The target was a DUF3572 family protein from Pseudomonadota.

Target sequence: MGNVISSSRELAASFDAKLNDEILAAHERDDRNALVELYRQAADREESRADLDGMCFFLTYAWIFALEMDHDLQEELCARLRAHGRVDE

Starting nanobody, numbered sequentially along the chain: EVQLLESGGGEVQPGGSLRLSCAASGFTFSDSFLSWYRQAPGKQREWVSYITSLGVTDYAESVKGRFTISRDNAKNTLYLQMSSLRAEDTAVYYCAKLGRGGIRVRDDDSYDVWGQGTLVTVKP

This is the structural model for those sequences.
């Protein structure tokens, strides 16, 4: 994951390496509460870049972990996914 | 029924200002991405600006620095504040809601609900 980015096709350009590192670390320690927040932050960053597929990818992971943990963000995450057609009405 | 209703169009002199409003109903406004488009007579409809559910905005180069998009989620209303208006800004202005299947915020095919439009005329 420390590869030099030499092409616009490897990961959407401008992923925050720090956020990615935090996500990997949370996975390694199985900290699913942290993963909800971290994946939500990743989704917000993709929204700021107008990358709707990237946003929904991260929203989906955040939502899955939120359901597992009965996390307070469940409804917000679901509503965002529903607005973009990734969850049925 | 999902509806968008533009208002605030009119005649204005060059250099003038005008604020357009778009009243929305029938969907969860605060979760939606929204755009303004415009179409001058005989020309293709062109994207003007968008605003995301988190309030992230962007603008067509031709209007940057002169137009400001905003939203009031409590009032279910989208706005376009236009200033330093020019003759080339004369057009029918439309608000549009990004569709559930929309993937490109600047592509009019990504928008599933459109208002009827409001005419802005910049007179010489």
């Amino acid at each position: 994951m420390g590869n030099v980015i030499s092409s616009s096709r490897e990961l959407a350009a401008s992923f925050d390496a720090k956020l990615n590192d935090e996500i990997l670390a949370a996975h390694e320690r199985d900290d699913r509460n942290a993963l909800v927040e971290l994946y939500r932050q990743a989704a917000d960053r993709e929204e700021s870049r107008a990358d709707l597929d990237g946003m929904c990818f991260f929203l989906t992971y955040a939502w899955i972990f939120a359901l597992e943990m009965d996390h307070d963000l469940q409804e917000e995450l679901c509503a965002r996914l529903r607005a973009h057609g990734r969850v049925d009405e | 029924e999902v509806q968008l209703l533009e208002s605030g169009g009119g005649e204005v002199q060059p250099g003038g200002s005008l604020r357009l409003s778009c009243a929305a109903s029938g969907f969860t406004f605060s979760d939606s991405f929204l755009s303004w488009y415009r179409q001058a007579p005989g020309k293709q409809r062109e994207w003007v600006s968008y605003i995301t559910s988190l309030g992230v905005t962007d603008y067509a180069e031709s209007v940057k620095g002169r137009f400001t998009i905003s939203r009031d989620n409590a009032k279910n209303t989208l706005y376009l504040q236009m200033s330093s208006l020019r003759a080339e800004d004369t057009a029918v202005y439309y608000c549009a809601k990004l569709g559930r299947g929309g993937i490109r915020v600047r592509d009019d095919d990504s928008y599933d609900v459109w208002g009827q439009g409001t005419l802005v005329t910049v007179k010489p």

All structures and outcomes here were computed rather than measured, with each mutation judged by how a model rated the predicted interface.

## Candidate 1: position 31

The first mutation was D31→L in the binder's CDR1, where the aspartate only grazed target A79 and A83. The modelled interface improved, and this candidate became the template. L31 settled against A79, probably because a longer, nonpolar side chain suits an alanine on a helix surface better than a short carboxylate does.

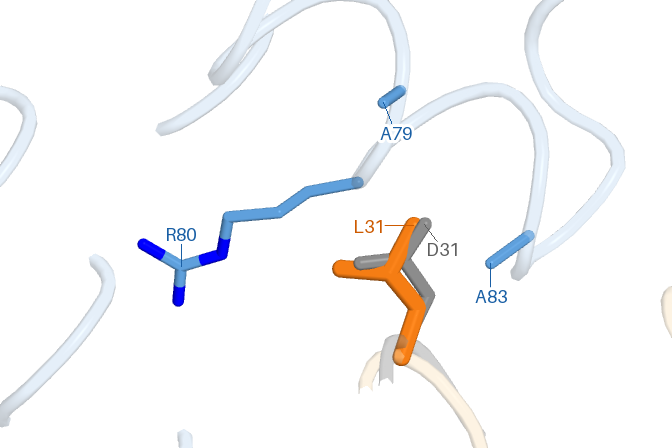
D31→L beside target A79, R80 and A83, with the old side chain in gray, the new one in orange and target residues in blue. The close-ups each come from a single predicted structure, whose polar contacts are dashed; only those that persist from model to model count as bonds in the text.

## Candidate 2: position 100

R100→L replaced a CDR3 arginine that hydrogen-bonded to the backbone of target R82 and V87, lay against G85 and E89, and formed a salt bridge with E89. By the model, this candidate was far less likely to bind, so R100 stayed. No reliable placement of the nanobody emerged. Leucine can supply neither the charge nor the side-chain hydrogen bonds, which suggests that an anchor on the target's C-terminal region had been removed.

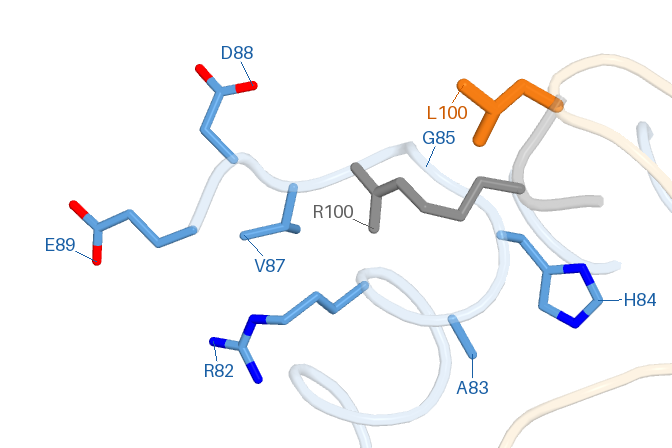
R100→L with target R82, G85, V87, E89 and their neighbours.

## Candidate 3: position 56

In CDR2, V56→N changed a valine resting on target S48. The candidate outperformed the template in silico and replaced it. N56 kept the S48 contact, while binder Y50 and V105 both came to lie against target A50. An amide may suit the polar surroundings of a serine better than valine does, although no new hydrogen bond appeared.

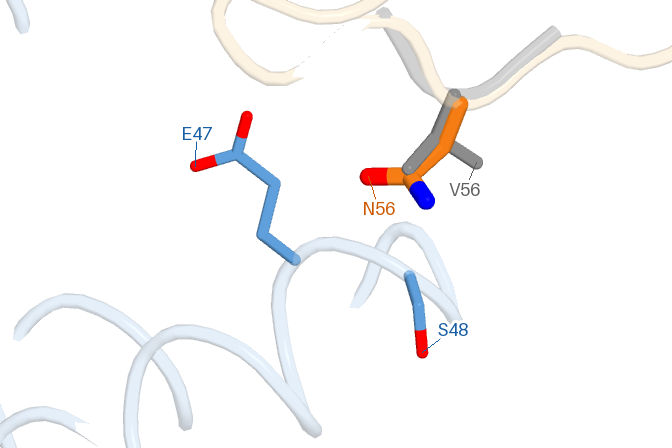
V56→N next to target E47 and S48.

## Candidate 4: position 33

F33→Y added a hydroxyl to the CDR1 ring nestled among target E47, L52, M55 and H84. The modelled interface deteriorated sharply, and phenylalanine was retained. Y33 gained a hydrogen bond to E47 but lost M55, and binder Y50 and V105 came away from target A50. The partly hydrophobic pocket seemed unable to take the hydroxyl without giving up packing that was worth more than the new bond.

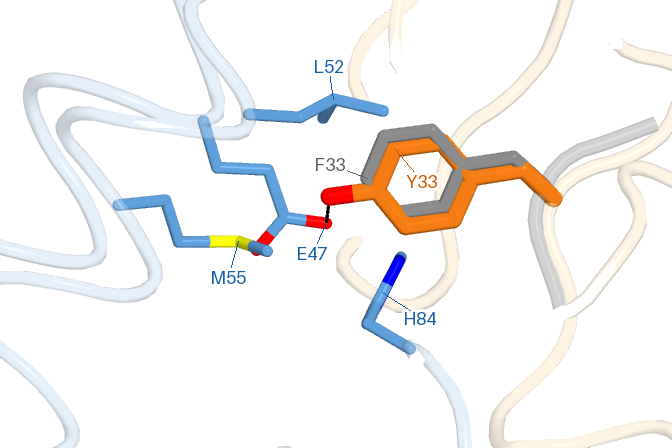
F33→Y among target E47, L52, M55 and H84.

## Candidate 5: positions 31 and 54

L31→K and L54→I were made together. L31 had contacted target A79, while L54 lay across target D44 and E47 and made a backbone hydrogen bond to E47. The pair underperformed in silico and was dropped. K31 reached both A79 and R80, I54 kept the leucine's contacts, and binder Y50 lost target A50. From this candidate alone, neither mutation could be blamed.

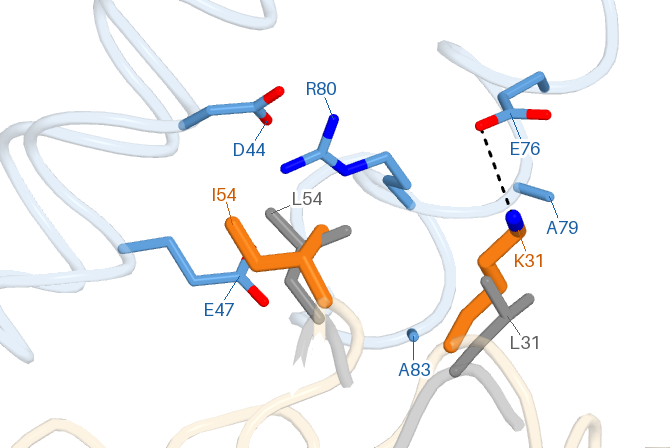
L31→K and L54→I with target D44, E47, E76, A79, R80 and A83.

## Candidate 6: position 54

Next came L54→I by itself, at the same site over target D44 and E47. The model made binding far less likely, and the template kept its leucine. The contacts, including the backbone hydrogen bond, were unchanged and did not explain the result, though isoleucine's branch close to the backbone may fit this loop poorly. Since the previous pair had suffered less, K31 may have offset part of the cost.

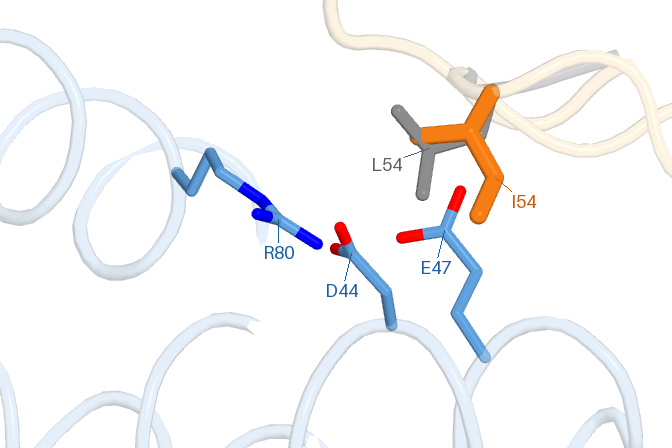
L54→I near target D44, E47 and R80.

## Candidate 7: position 102

G102→T put a side chain on a CDR3 glycine that just brushed target L52. The modelled interface deteriorated, so the glycine remained. T102 made no more of L52 than before. Nearby, binder G101 gained a backbone-to-backbone hydrogen bond with target H84, while binder R100 lost its own with target G85. That exchange suggests the loop had shifted, perhaps because threonine cannot easily adopt the backbone angles open to glycine.

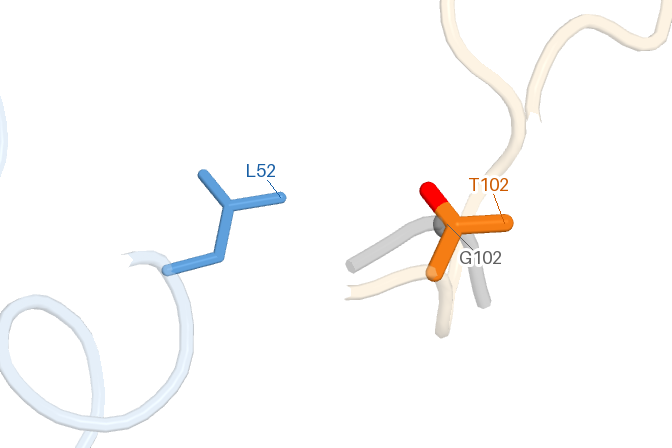
G102→T beside target L52.

## Candidate 8: positions 56 and 103

This candidate combined N56→R, at the contact with target S48, and I103→W, at a CDR3 residue in glancing contact with target L52, D53 and R86. It underperformed badly in silico and was discarded. The model found no dependable binding arrangement, leaving no new contacts to interpret. Either bulky side chain might have crowded the interface, but their effects could not be separated.

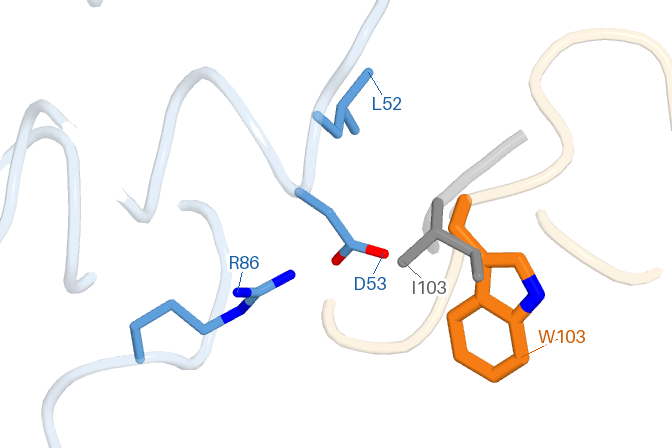
I103→W near target L52, D53 and R86, with the variant laid onto the template's pose.

## Candidate 9: position 105

V105→M lengthened a CDR3 side chain that sat against target A50. By the model, binding was about as likely as before, and the template kept V105. The methionine leaned on target L52 instead, apparently trading one small hydrophobic contact for another of similar value.

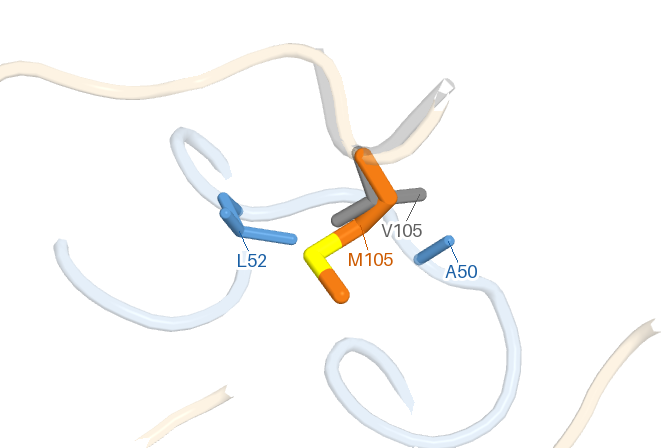
V105→M with target A50 and L52.

## Candidate 10: position 56

N56→Y placed an aromatic ring where the asparagine met target S48. The modelled interface held roughly steady, and the mutation was not adopted. Y56 touched target E47 as well as S48, so there seemed to be room for a large side chain here, but little reward for the extra surface.

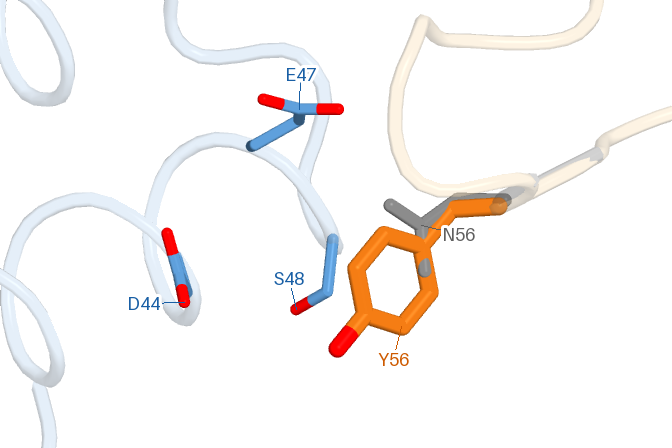
N56→Y beside target D44, E47 and S48.

## Candidate 11: positions 33 and 52

F33→Y was paired with T52→R. Binder F33 occupied the pocket formed by target E47, L52, M55 and H84, and binder T52 both touched E47 and hydrogen-bonded to it. The candidate was far less likely to bind, by the model, and the template stood. The nanobody could not be positioned with confidence. F33→Y had already been very costly alone, so this showed only that arginine at 52 did not rescue it, despite the nearby acid.

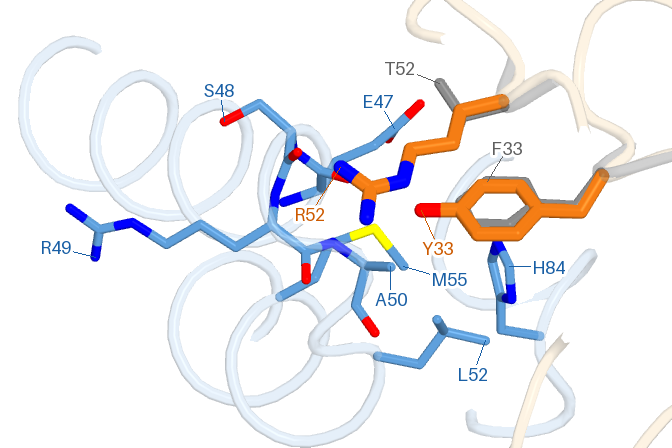
F33→Y and T52→R laid onto the template's pose, near target E47, S48, L52, M55 and H84.

## Candidate 12: positions 53 and 103

S53→R and I103→R introduced an arginine into each of CDR2 and CDR3. Binder S53 had hydrogen-bonded to target E47 through both side chain and backbone, whereas I103 only skimmed target L52, D53 and R86. The modelled interface improved, and both mutations entered the template.

Binder R53 kept the backbone bond, formed salt bridges with target D44 and E47, and lay against E47 and R80. Binder R103 formed a salt bridge with target D53, and binder L98 gained contact with target L52. Each arginine also approached a like charge on the target, R80 for R53 and R86 for R103. Pairing with the acids presumably outweighed that repulsion, though neither mutation was tested alone.

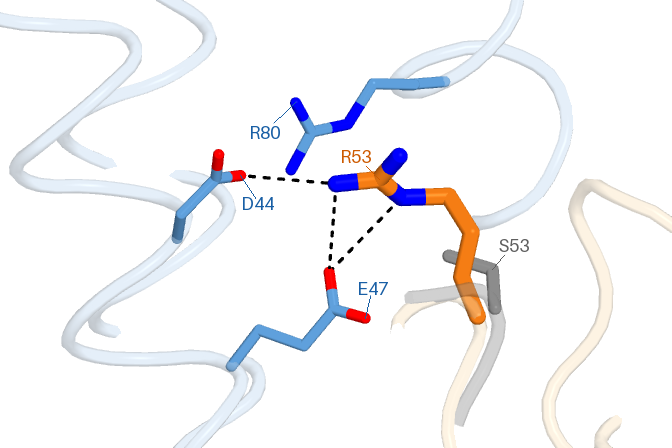
S53→R with target D44, E47 and R80.

## Candidate 13: positions 102 and 103

G102→I and R103→Y altered adjacent CDR3 residues, the glycine at the edge of target L52 and the arginine paired with target D53 near R86. In silico the candidate underperformed by a wide margin, and neither mutation was kept.

I102 scarcely reached D53. Y103 gave up the salt bridge, lay against target L52 and H84, and hydrogen-bonded to the side chain and backbone of H84. Binder L31 picked up target A83, but binder F33 lost E47, M55 and H84 while gaining target A50. Unseating F33 and losing the charge pair probably cost more than the new contacts returned, and either mutation could have contributed.

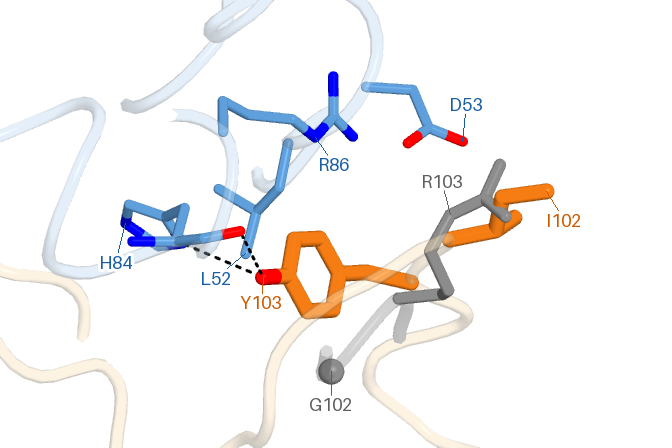
G102→I and R103→Y among target L52, D53, H84 and R86.

## Candidate 14: position 100

R100→L was tried again on the current template, where the arginine still held the backbone of target R82, G85 and V87 and the carboxylate of E89. The model judged binding less likely, so R100 stayed. This time the leucine could be placed, against target A83 and G85, but without any of the polar interactions. The penalty was smaller than in candidate 2, perhaps because the mutations adopted since then supported the interface elsewhere.

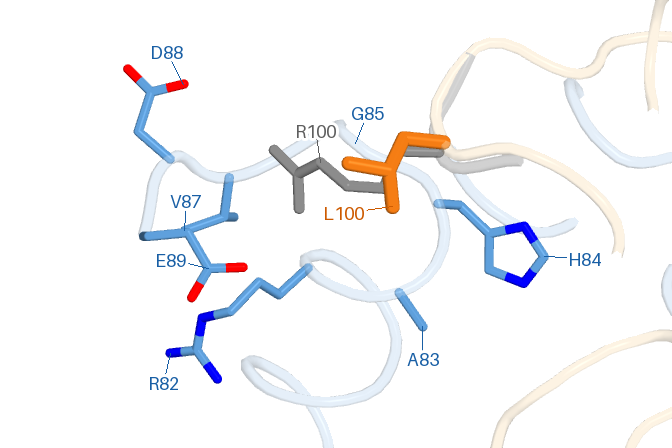
R100→L with target R82, A83, G85, V87, E89 and their neighbours.

## Candidate 15: position 31

L31→D restored the starting residue in place of the leucine on target A79. The reversion underperformed in silico and was set aside. D31 again made only marginal contact with A79 and A83, and binder R53 lost its packing against target E47. This agreed with candidate 1 and supported the idea that position 31 benefits from enough aliphatic reach to cover A79.

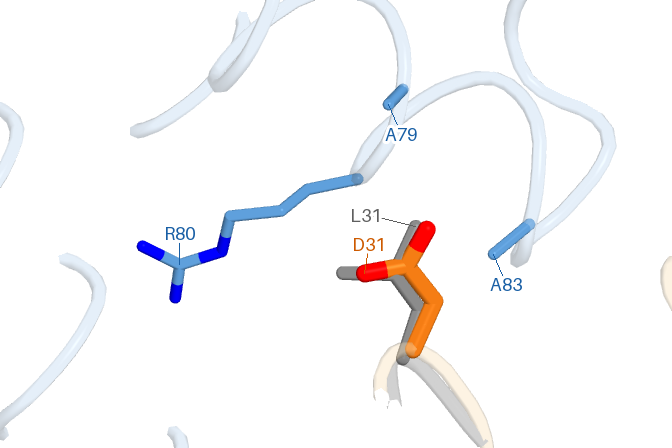
L31→D beside target A79, R80 and A83.

## Candidate 16: position 56

N56→T exchanged the asparagine on target S48 for another small polar residue. The modelled interface was rated about the same, and N56 remained. T56 still met S48, while packing was lost between binder R53 and target E47 and between binder V105 and target A50, at no evident cost. Threonine has nearly the shape of valine yet matched asparagine, which hints that polarity mattered more than shape here.

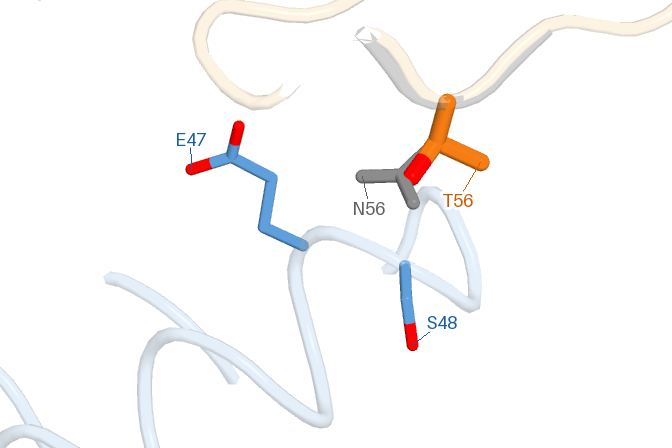
N56→T next to target E47 and S48.

## The final template

The best design was candidate 12, which carried D31→L, S53→R, V56→N and I103→R. By the model it was far more likely to bind than the starting nanobody, and its interface was predicted with confidence.

Final sequence: EVQLLESGGGEVQPGGSLRLSCAASGFTFSLSFLSWYRQAPGKQREWVSYITRLGNTDYAESVKGRFTISRDNAKNTLYLQMSSLRAEDTAVYYCAKLGRGGRRVRDDDSYDVWGQGTLVTVKP

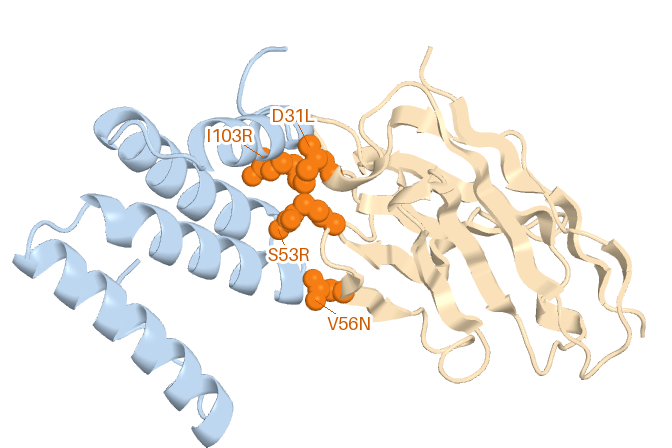
The whole final complex, with the target in pale blue, the binder in pale orange and the side chains that differ from the start as orange spheres.

## What the target wants

The predictions favored a compact hydrophobic centre flanked by arginines. At the centre, binder F33 sat among target E47, L52, M55 and H84, with binder Y50, L98 and V105 covering the A50 and L52 patch. Binder R100 held target E89 and the nearby backbone. Arginines at 53 and 103, favored as a pair, met the target's acids D44, E47 and D53, while binder T52 and L54 completed the grip on E47.

Toward the edges, the model preferred leucine to aspartate at binder position 31 and a neutral side chain with a polar group at 56, where asparagine, threonine and tyrosine fared alike. Valine and methionine served about equally at 105.

The predictions argued against tyrosine at 33, isoleucine at 54, leucine at 100 and replacing glycine 102 with a branched residue. Large aromatics at 103 also fared poorly, though they were only tested alongside other mutations. New hydrogen bonds did not pay off in the model when they came at the expense of the packing around F33 or the hold of R100.